# Fitting a minibinder to RecX

This site on the regulatory protein RecX, from an FCB group bacterium, poses a mixed chemical problem: positively charged lysines and arginines lie beside exposed aromatic rings. A 64-residue minibinder has to accommodate both charge and grease.

Target sequence: MHNPKNIPLEEILNKMRKYCAFQERCVSDVKKKIDKFLVSKNDKIQIINSLTIERYIDEERFAISYCQGKFNTKKWGKQKITNELIKKKISRENIETAINSISKIDYIKSLNNLIDFKIKFIKDKDVFKRNGKLARFLLQRGYEFDIIWNQINKNKIKNE

Starting binder: YLASLSPENQEDYLKFLALAIEELKKSIARGDSLTGSRDTEELDRLIGAPPDPGSPAVDALFFD

Predicted structure:
Amino acid sequence: MHNPKNIPLEEILNKMRKYCAFQERCVSDVKKKIDKFLVSKNDKIQIINSLTIERYIDEERFAISYCQGKFNTKKWGKQKITNELIKKKISRENIETAINSISKIDYIKSLNNLIDFKIKFIKDKDVFKRNGKLARFLLQRGYEFDIIWNQINKNKIKNE
Amino acid sequence: YLASLSPENQEDYLKFLALAIEELKKSIARGDSLTGSRDTEELDRLIGAPPDPGSPAVDALFFD
Repeated sequence: MHNPKNIPLEEILNKMRKYCAFQERCVSDVKKKIDKFLVSKNDKIQIINSLTIERYIDEERFAISYCQGKFNTKKWGKQKITNELIKKKISRENIETAINSISKIDYIKSLNNLIDFKIKFIKDKDVFKRNGKLARFLLQRGYEFDIIWNQINKNKIKNE
Repeated sequence: YLASLSPENQEDYLKFLALAIEELKKSIARGDSLTGSRDTEELDRLIGAPPDPGSPAVDALFFD
């Protein structure tokens, strides 16, 4: 990997503008890409400030886009999305806004689809072992235990 | 939530939670993480989830 030394600050800023225009970016991801260039701490701060003022970076816009993208394409639960946004240094306020953009109806529908998918691959006949493995799968996809239990318990109550 | 359940459902809830935790411990012992496992990654492959746009190939378009 080769990082040219002494690239003018304005050229680095233009590369970062193109990077941000390609897709929503958060400050932490942009900082990592700036680190590929040899820049001073003050220049790095100046680049971030310029990108933010010019609206190339908007952490609320990023959080919503990231959240909706991961939920819609990978069916991640809210806990997994939240943890990844925390790793990206997104503020609590922006995380809450993003998570609240997922409708409850869509969220429960996604969870039930994952239940129907996973249950086909669990061979245990014992109901408690099967349900434990199912819950483990859904927890690791980021769904909350209470909503998992409620959906699985509804099926138990319905069958009695 | 738990407090709103009948005593029988509270017992079932706690039993279910214990079983889920035991399965999570087994998954971690196999080398999985708390937020990912082979079968969750297998789901990504089966549903055709697109690769993350921040991949090294995408980065090459912007950073040599």

All structures and binding effects here are computed and would need experimental confirmation. Each round alters the running best, and substitutions always refer to the binder.

## The central loop and helix 3

In round 1, does S to V at position 37 help or hurt?

Result: It is predicted to hurt greatly. This loop serine hydrogen-bonds to target R136, whereas the variant has no reliable modelled placement. Losing the hydroxyl is a plausible cause.

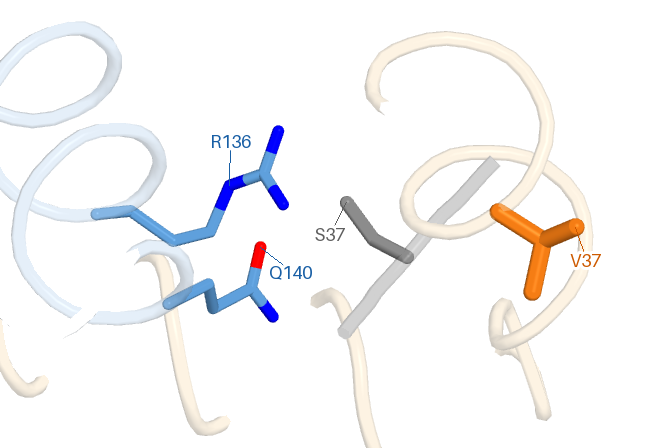
S to V at position 37 near target R136 and Q140, with the old side chain gray, the new one orange and target residues blue. The close-ups each come from a single predicted structure, whose polar contacts are dashed; the text goes by what most predictions agree on, which may be fewer bonds.

Round 2 introduces F to Y at position 62. What happens to binding?

Result: Predicted binding stays about level. In helix 3, phenylalanine touches target K18, Y19 and F22, while tyrosine keeps only F22. Contacts gained elsewhere may compensate. The starting design stands.

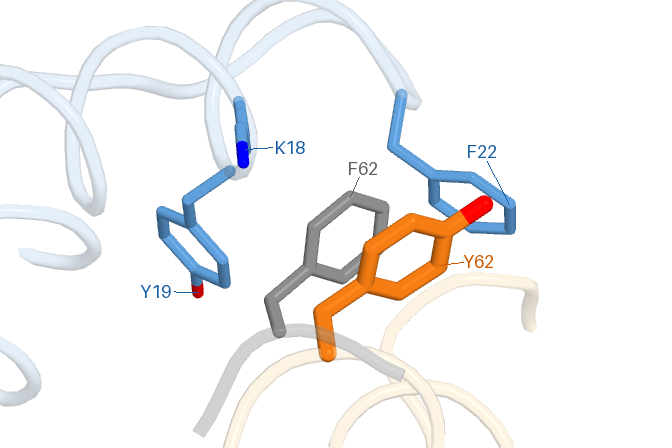
F to Y at position 62 beside target K18, Y19 and F22.

## Helix 1 and the aromatic patch

What's the verdict on round 3: F to V at position 16, S to D at 27 and V to E at 58?

Result: Unfavorable, with weaker predicted binding. Originally, binder F16 nestles among target A135, F145, W149 and their neighbours, S27 hydrogen-bonds to target Q140, and V58 meets target F22. The variant's pose is uncertain, and no single substitution can be blamed.

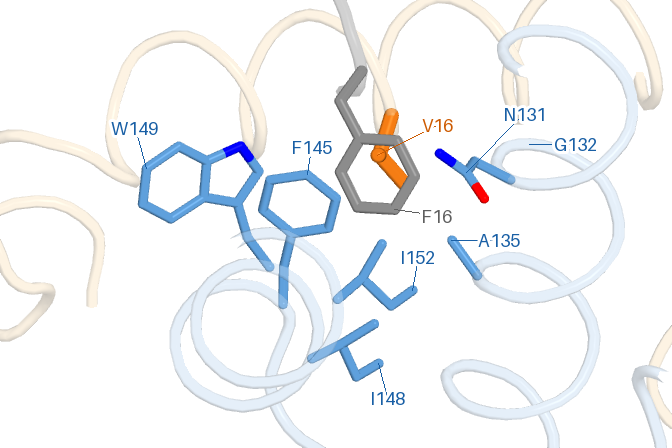
F to V at position 16, overlaid on the earlier pose, near target A135, F145 and W149.

In round 4, does L to Y at position 24 help or hurt?

Result: It hurts badly in the prediction. Leucine lies against target R136 and Q140. With tyrosine, no dependable pose emerges, perhaps because the ring is too bulky.

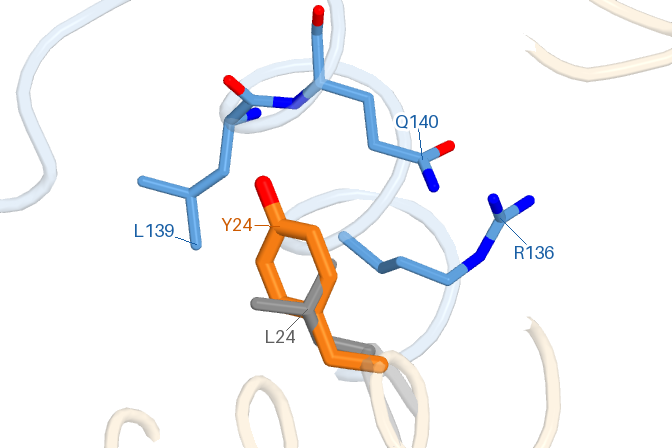
L to Y at position 24 beside target R136, L139 and Q140.

Round 5 brings L to D at position 19. What happens to binding?

Result: Computed binding stays put. Leucine rests on target F128, while aspartate only grazes F128 and G132, suggesting that this packing matters little. Leucine remains.

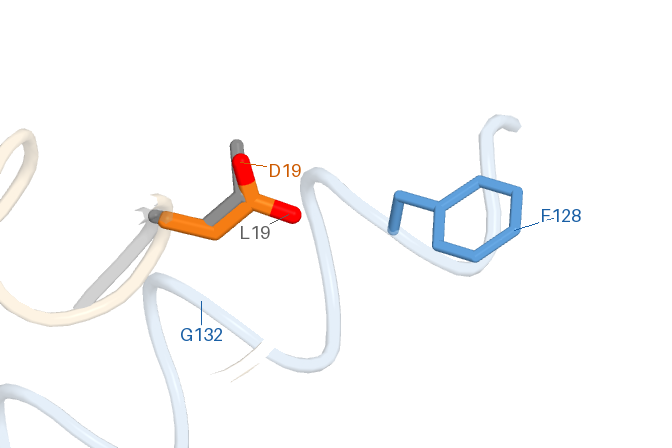
L to D at position 19 near target F128 and G132.

What's the verdict on round 6, F to M at position 16?

Result: Favorable, with stronger predicted binding. Methionine keeps contact with target N131, A135, F145, W149 and I152, though not I148. Its flexible, nonpolar chain may let the helix settle better: binder A20 now reaches target A135, and binder R30 no longer sits near the like-charged target R136. This becomes the running best.

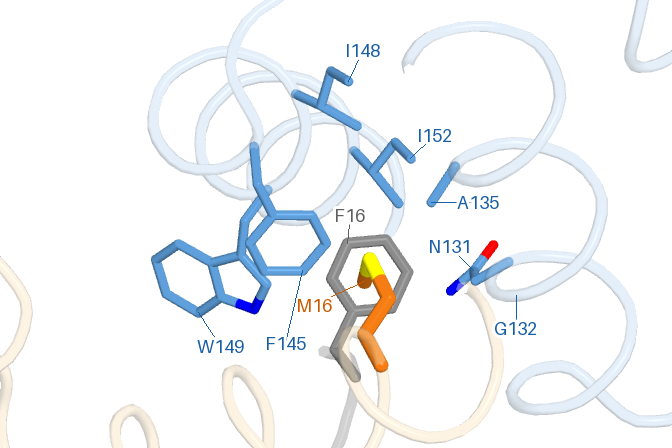
F to M at position 16 among target A135, F145, W149 and I152.

## The central loop and helix 2

In round 7, does T to F at position 35 help or hurt?

Result: It is predicted to help, and is carried forward. The backbone hydrogen bond to target K80 survives, and the ring adds packing against target Q79, K80, N83, Q140 and G142. Covering this surface probably explains the gain.

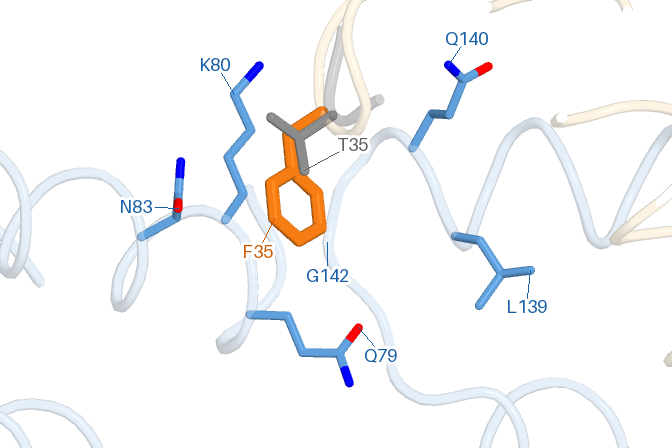
T to F at position 35 near target Q79, K80, N83 and Q140.

Round 8 combines L to A at position 19, T to S at 40 and S to N at 55. What happens to binding?

Result: Predicted binding increases, and all three are kept. Binder A19 still touches target F128. Binder S40 retains the backbone hydrogen bond to target R141 but loses threonine's packing, and position 55 has no lasting contact either way. These contacts do not explain the improvement.

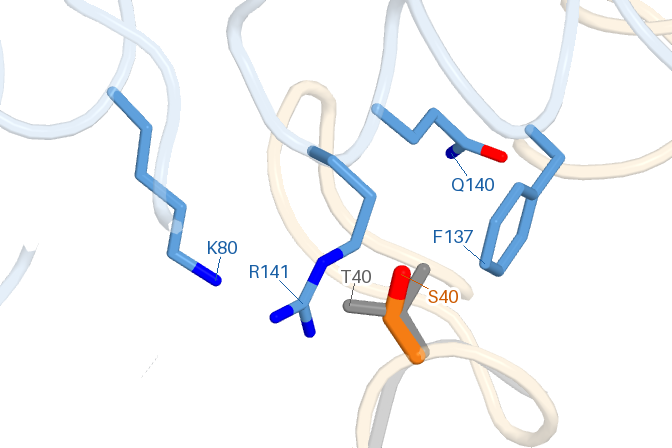
T to S at position 40 near target F137 and R141.

What's the verdict on round 9: N to D at position 9, L to Y at 43 and I to N at 47?

Result: Indifferent, with no real predicted change, so none is kept. Position 9 stays against target W149. Tyrosine adds target L114 to leucine's partners, F117 and R141, while position 47 gives up packing on target K74. Gain and loss may cancel.

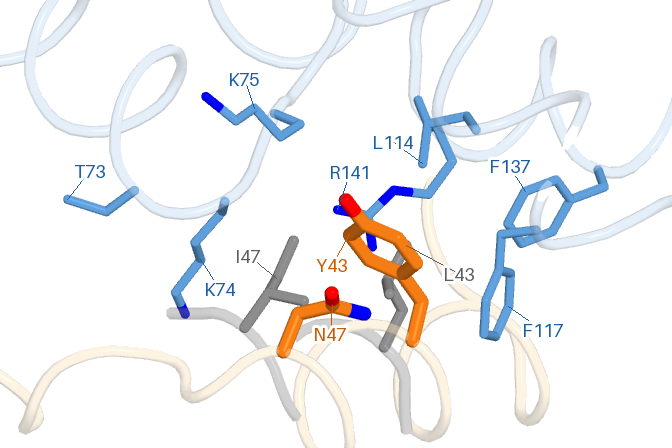
L to Y at position 43 and I to N at 47 near target K74, L114, F117 and R141.

In round 10, do L to P at position 34, L to Y at 43 and L to R at 46 help or hurt?

Result: Neither, by prediction. Position 34 remains peripheral, tyrosine again reaches target L114, and arginine finds target F117 and F121 where leucine had no stable partner. Despite the added contacts, the running best is unchanged.

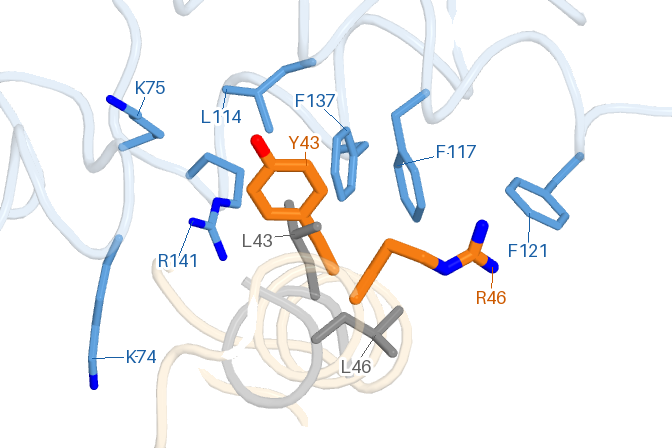
L to Y at position 43 and L to R at 46 near target L114, F117 and F121.

## Across the helices and loops

Round 11 introduces D to L at position 12, E to F at 23 and S to L at 37. What happens to binding?

Result: Predicted binding falls sharply, leaving no trustworthy pose. Beforehand, binder D12 hydrogen-bonds to target W149, E23 lies against target K133 and R136, and S37 hydrogen-bonds to target R136. All three become nonpolar, though round 1 suggests that replacing the serine could suffice.

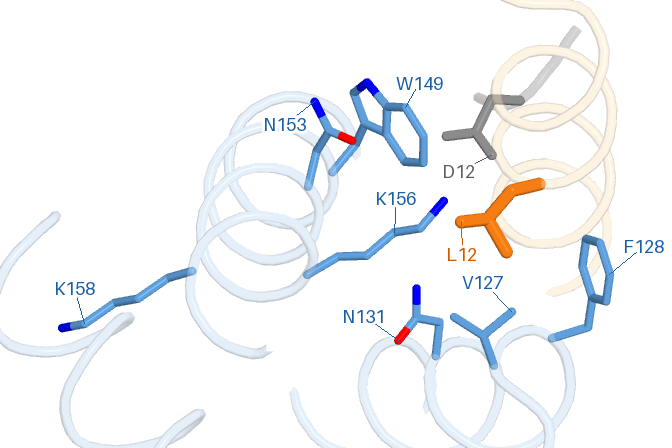
D to L at position 12 near target W149, N153 and K156.

What's the verdict on round 12: A to L at position 20, F to T at 35 and A to Q at 49?

Result: Unfavorable, with far weaker predicted binding and an unresolved pose. The ring gained in round 7 is gone, and leucine may crowd target A135 where alanine fitted. Binder A49 had only brushed target T73 and K74. The effects cannot be separated.

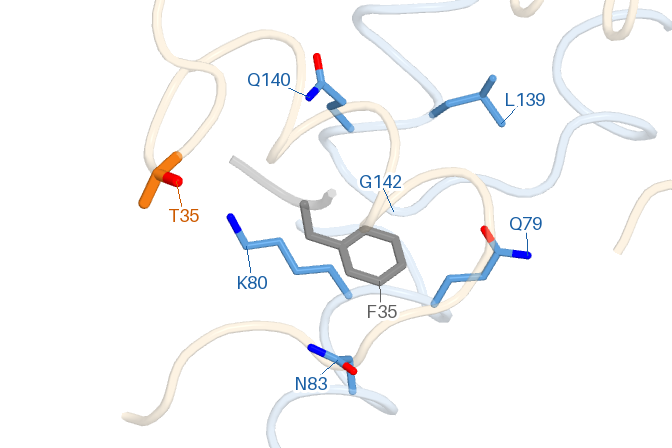
F to T at position 35, overlaid on the earlier pose, near target Q79, K80 and N83.

In round 13, do M to H at position 16, L to W at 24 and D to L at 44 help or hurt?

Result: They are predicted to hurt severely, and the binder cannot be placed reliably. Histidine brings polarity to methionine's site near target F145, tryptophan adds bulk beside target Q140, and leucine cannot make aspartate's salt bridge to target R141. Any could contribute.

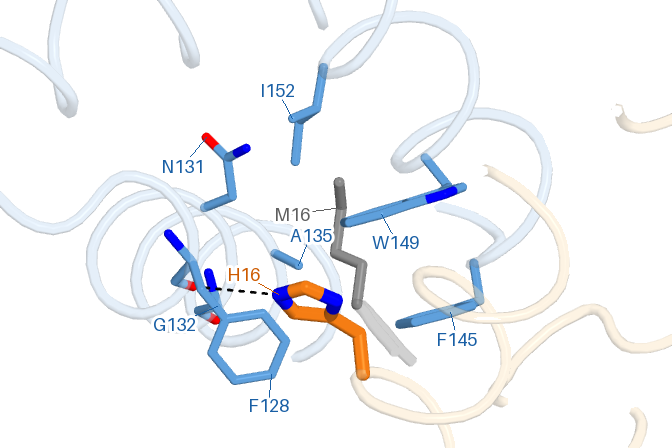
M to H at position 16 near target A135, F145 and W149.

Round 14 brings Y to K at position 13, D to M at 39 and G to D at 48. What happens to binding?

Result: Computed binding drops steeply. Lysine replaces tyrosine's hydrogen bond to target D146 with a salt bridge, and binder D48 pairs with target K74. However, position 39 loses its salt bridges to target K118 and R136, the pose shifts, and binder Y1 loses contacts. The new charge pairs apparently cannot compensate.

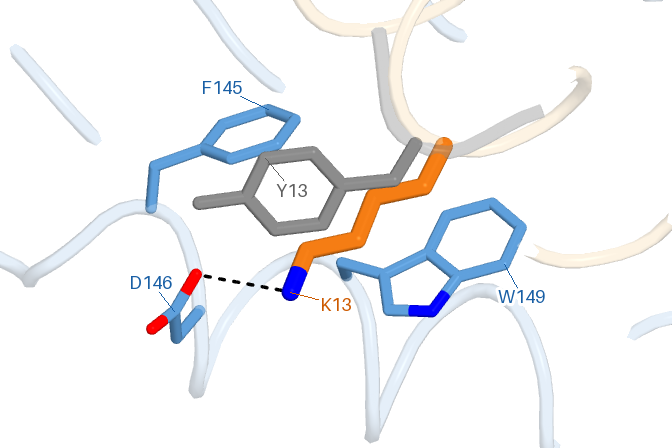
Y to K at position 13 beside target F145, D146 and W149.

What's the verdict on round 15: D to S at position 12, G to Q at 36 and L to R at 46?

Result: Favorable, with stronger predicted binding, and all three enter the running best. Serine preserves the hydrogen bond to target W149 and also packs against it. Position 36 still only skims the target, and 46 has no persistent contact. The serine may be responsible, but it is never tested alone.

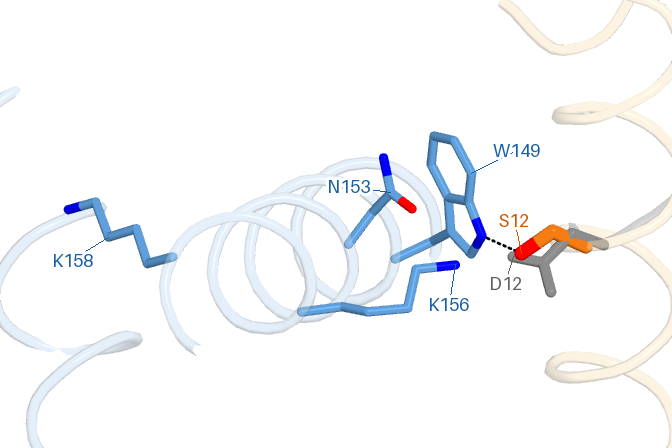
D to S at position 12 near target W149, N153 and K156.

In round 16, does F to K at position 62 help or hurt?

Result: Neither, in the prediction. By now this helix 3 position has no consistent target contact with either side chain, which may explain its tolerance. Phenylalanine stays.

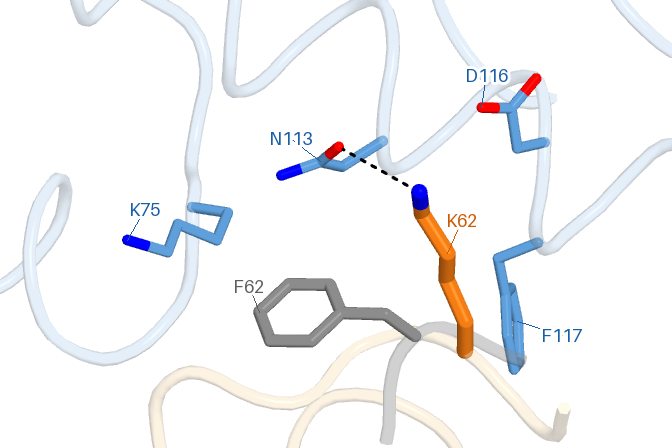
F to K at position 62, shown with target K75, N113, D116 and F117.

Round 17 combines L to Y at position 43, P to N at 51 and A to D at 60. What happens to binding?

Result: Predicted binding hardly moves, and none is adopted. Tyrosine again adds target L114 without evident benefit, while positions 51 and 60 lack stable contacts before and after.

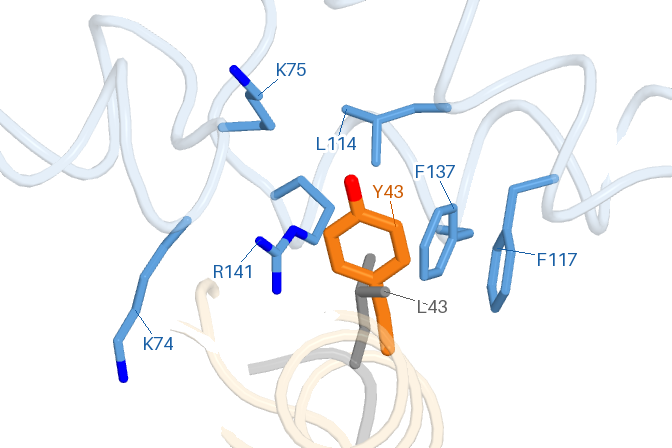
L to Y at position 43 near target L114, F117 and R141.

## The whole interface

The overall best comes from round 15 and is predicted to bind far better than the start, with a confidently modelled interface. Its new residues are S12, M16, A19, F35, Q36, S40, R46 and N55.

Final binder: YLASLSPENQESYLKMLAAAIEELKKSIARGDSLFQSRDSEELDRRIGAPPDPGNPAVDALFFD

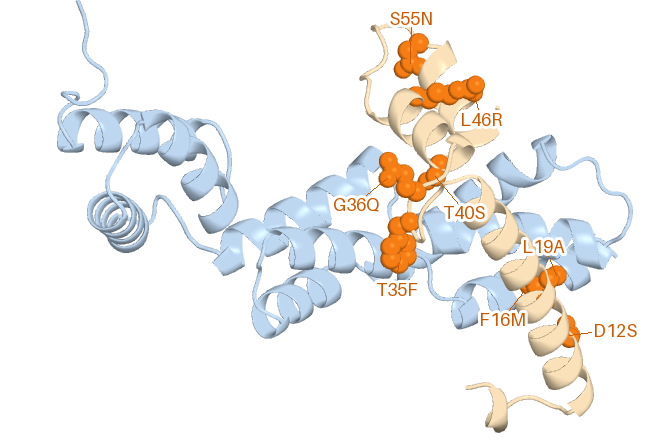
The final complex, with the target pale blue, the binder pale orange and side chains that differ from the start as orange spheres.

On helix 1, the predictions favor flexible, nonpolar M16 against the target patch around F145 and W149, accompanied by aromatic Y13 and small S12 and A20. In the central loop, they favor aromatic F35 beside target K80 and the S37 hydroxyl for target R136. On helix 2, the best design keeps acidic D39 opposite target K118 and R136, and D44 opposite target R141, although neither is tested alone.

The predictions argue against large aromatics at binder position 24, nonpolar replacements at 37 and, less certainly, removing those acids. Binder positions 19, 43 and 62 appear more tolerant, and extra contacts alone do not ensure better predicted binding.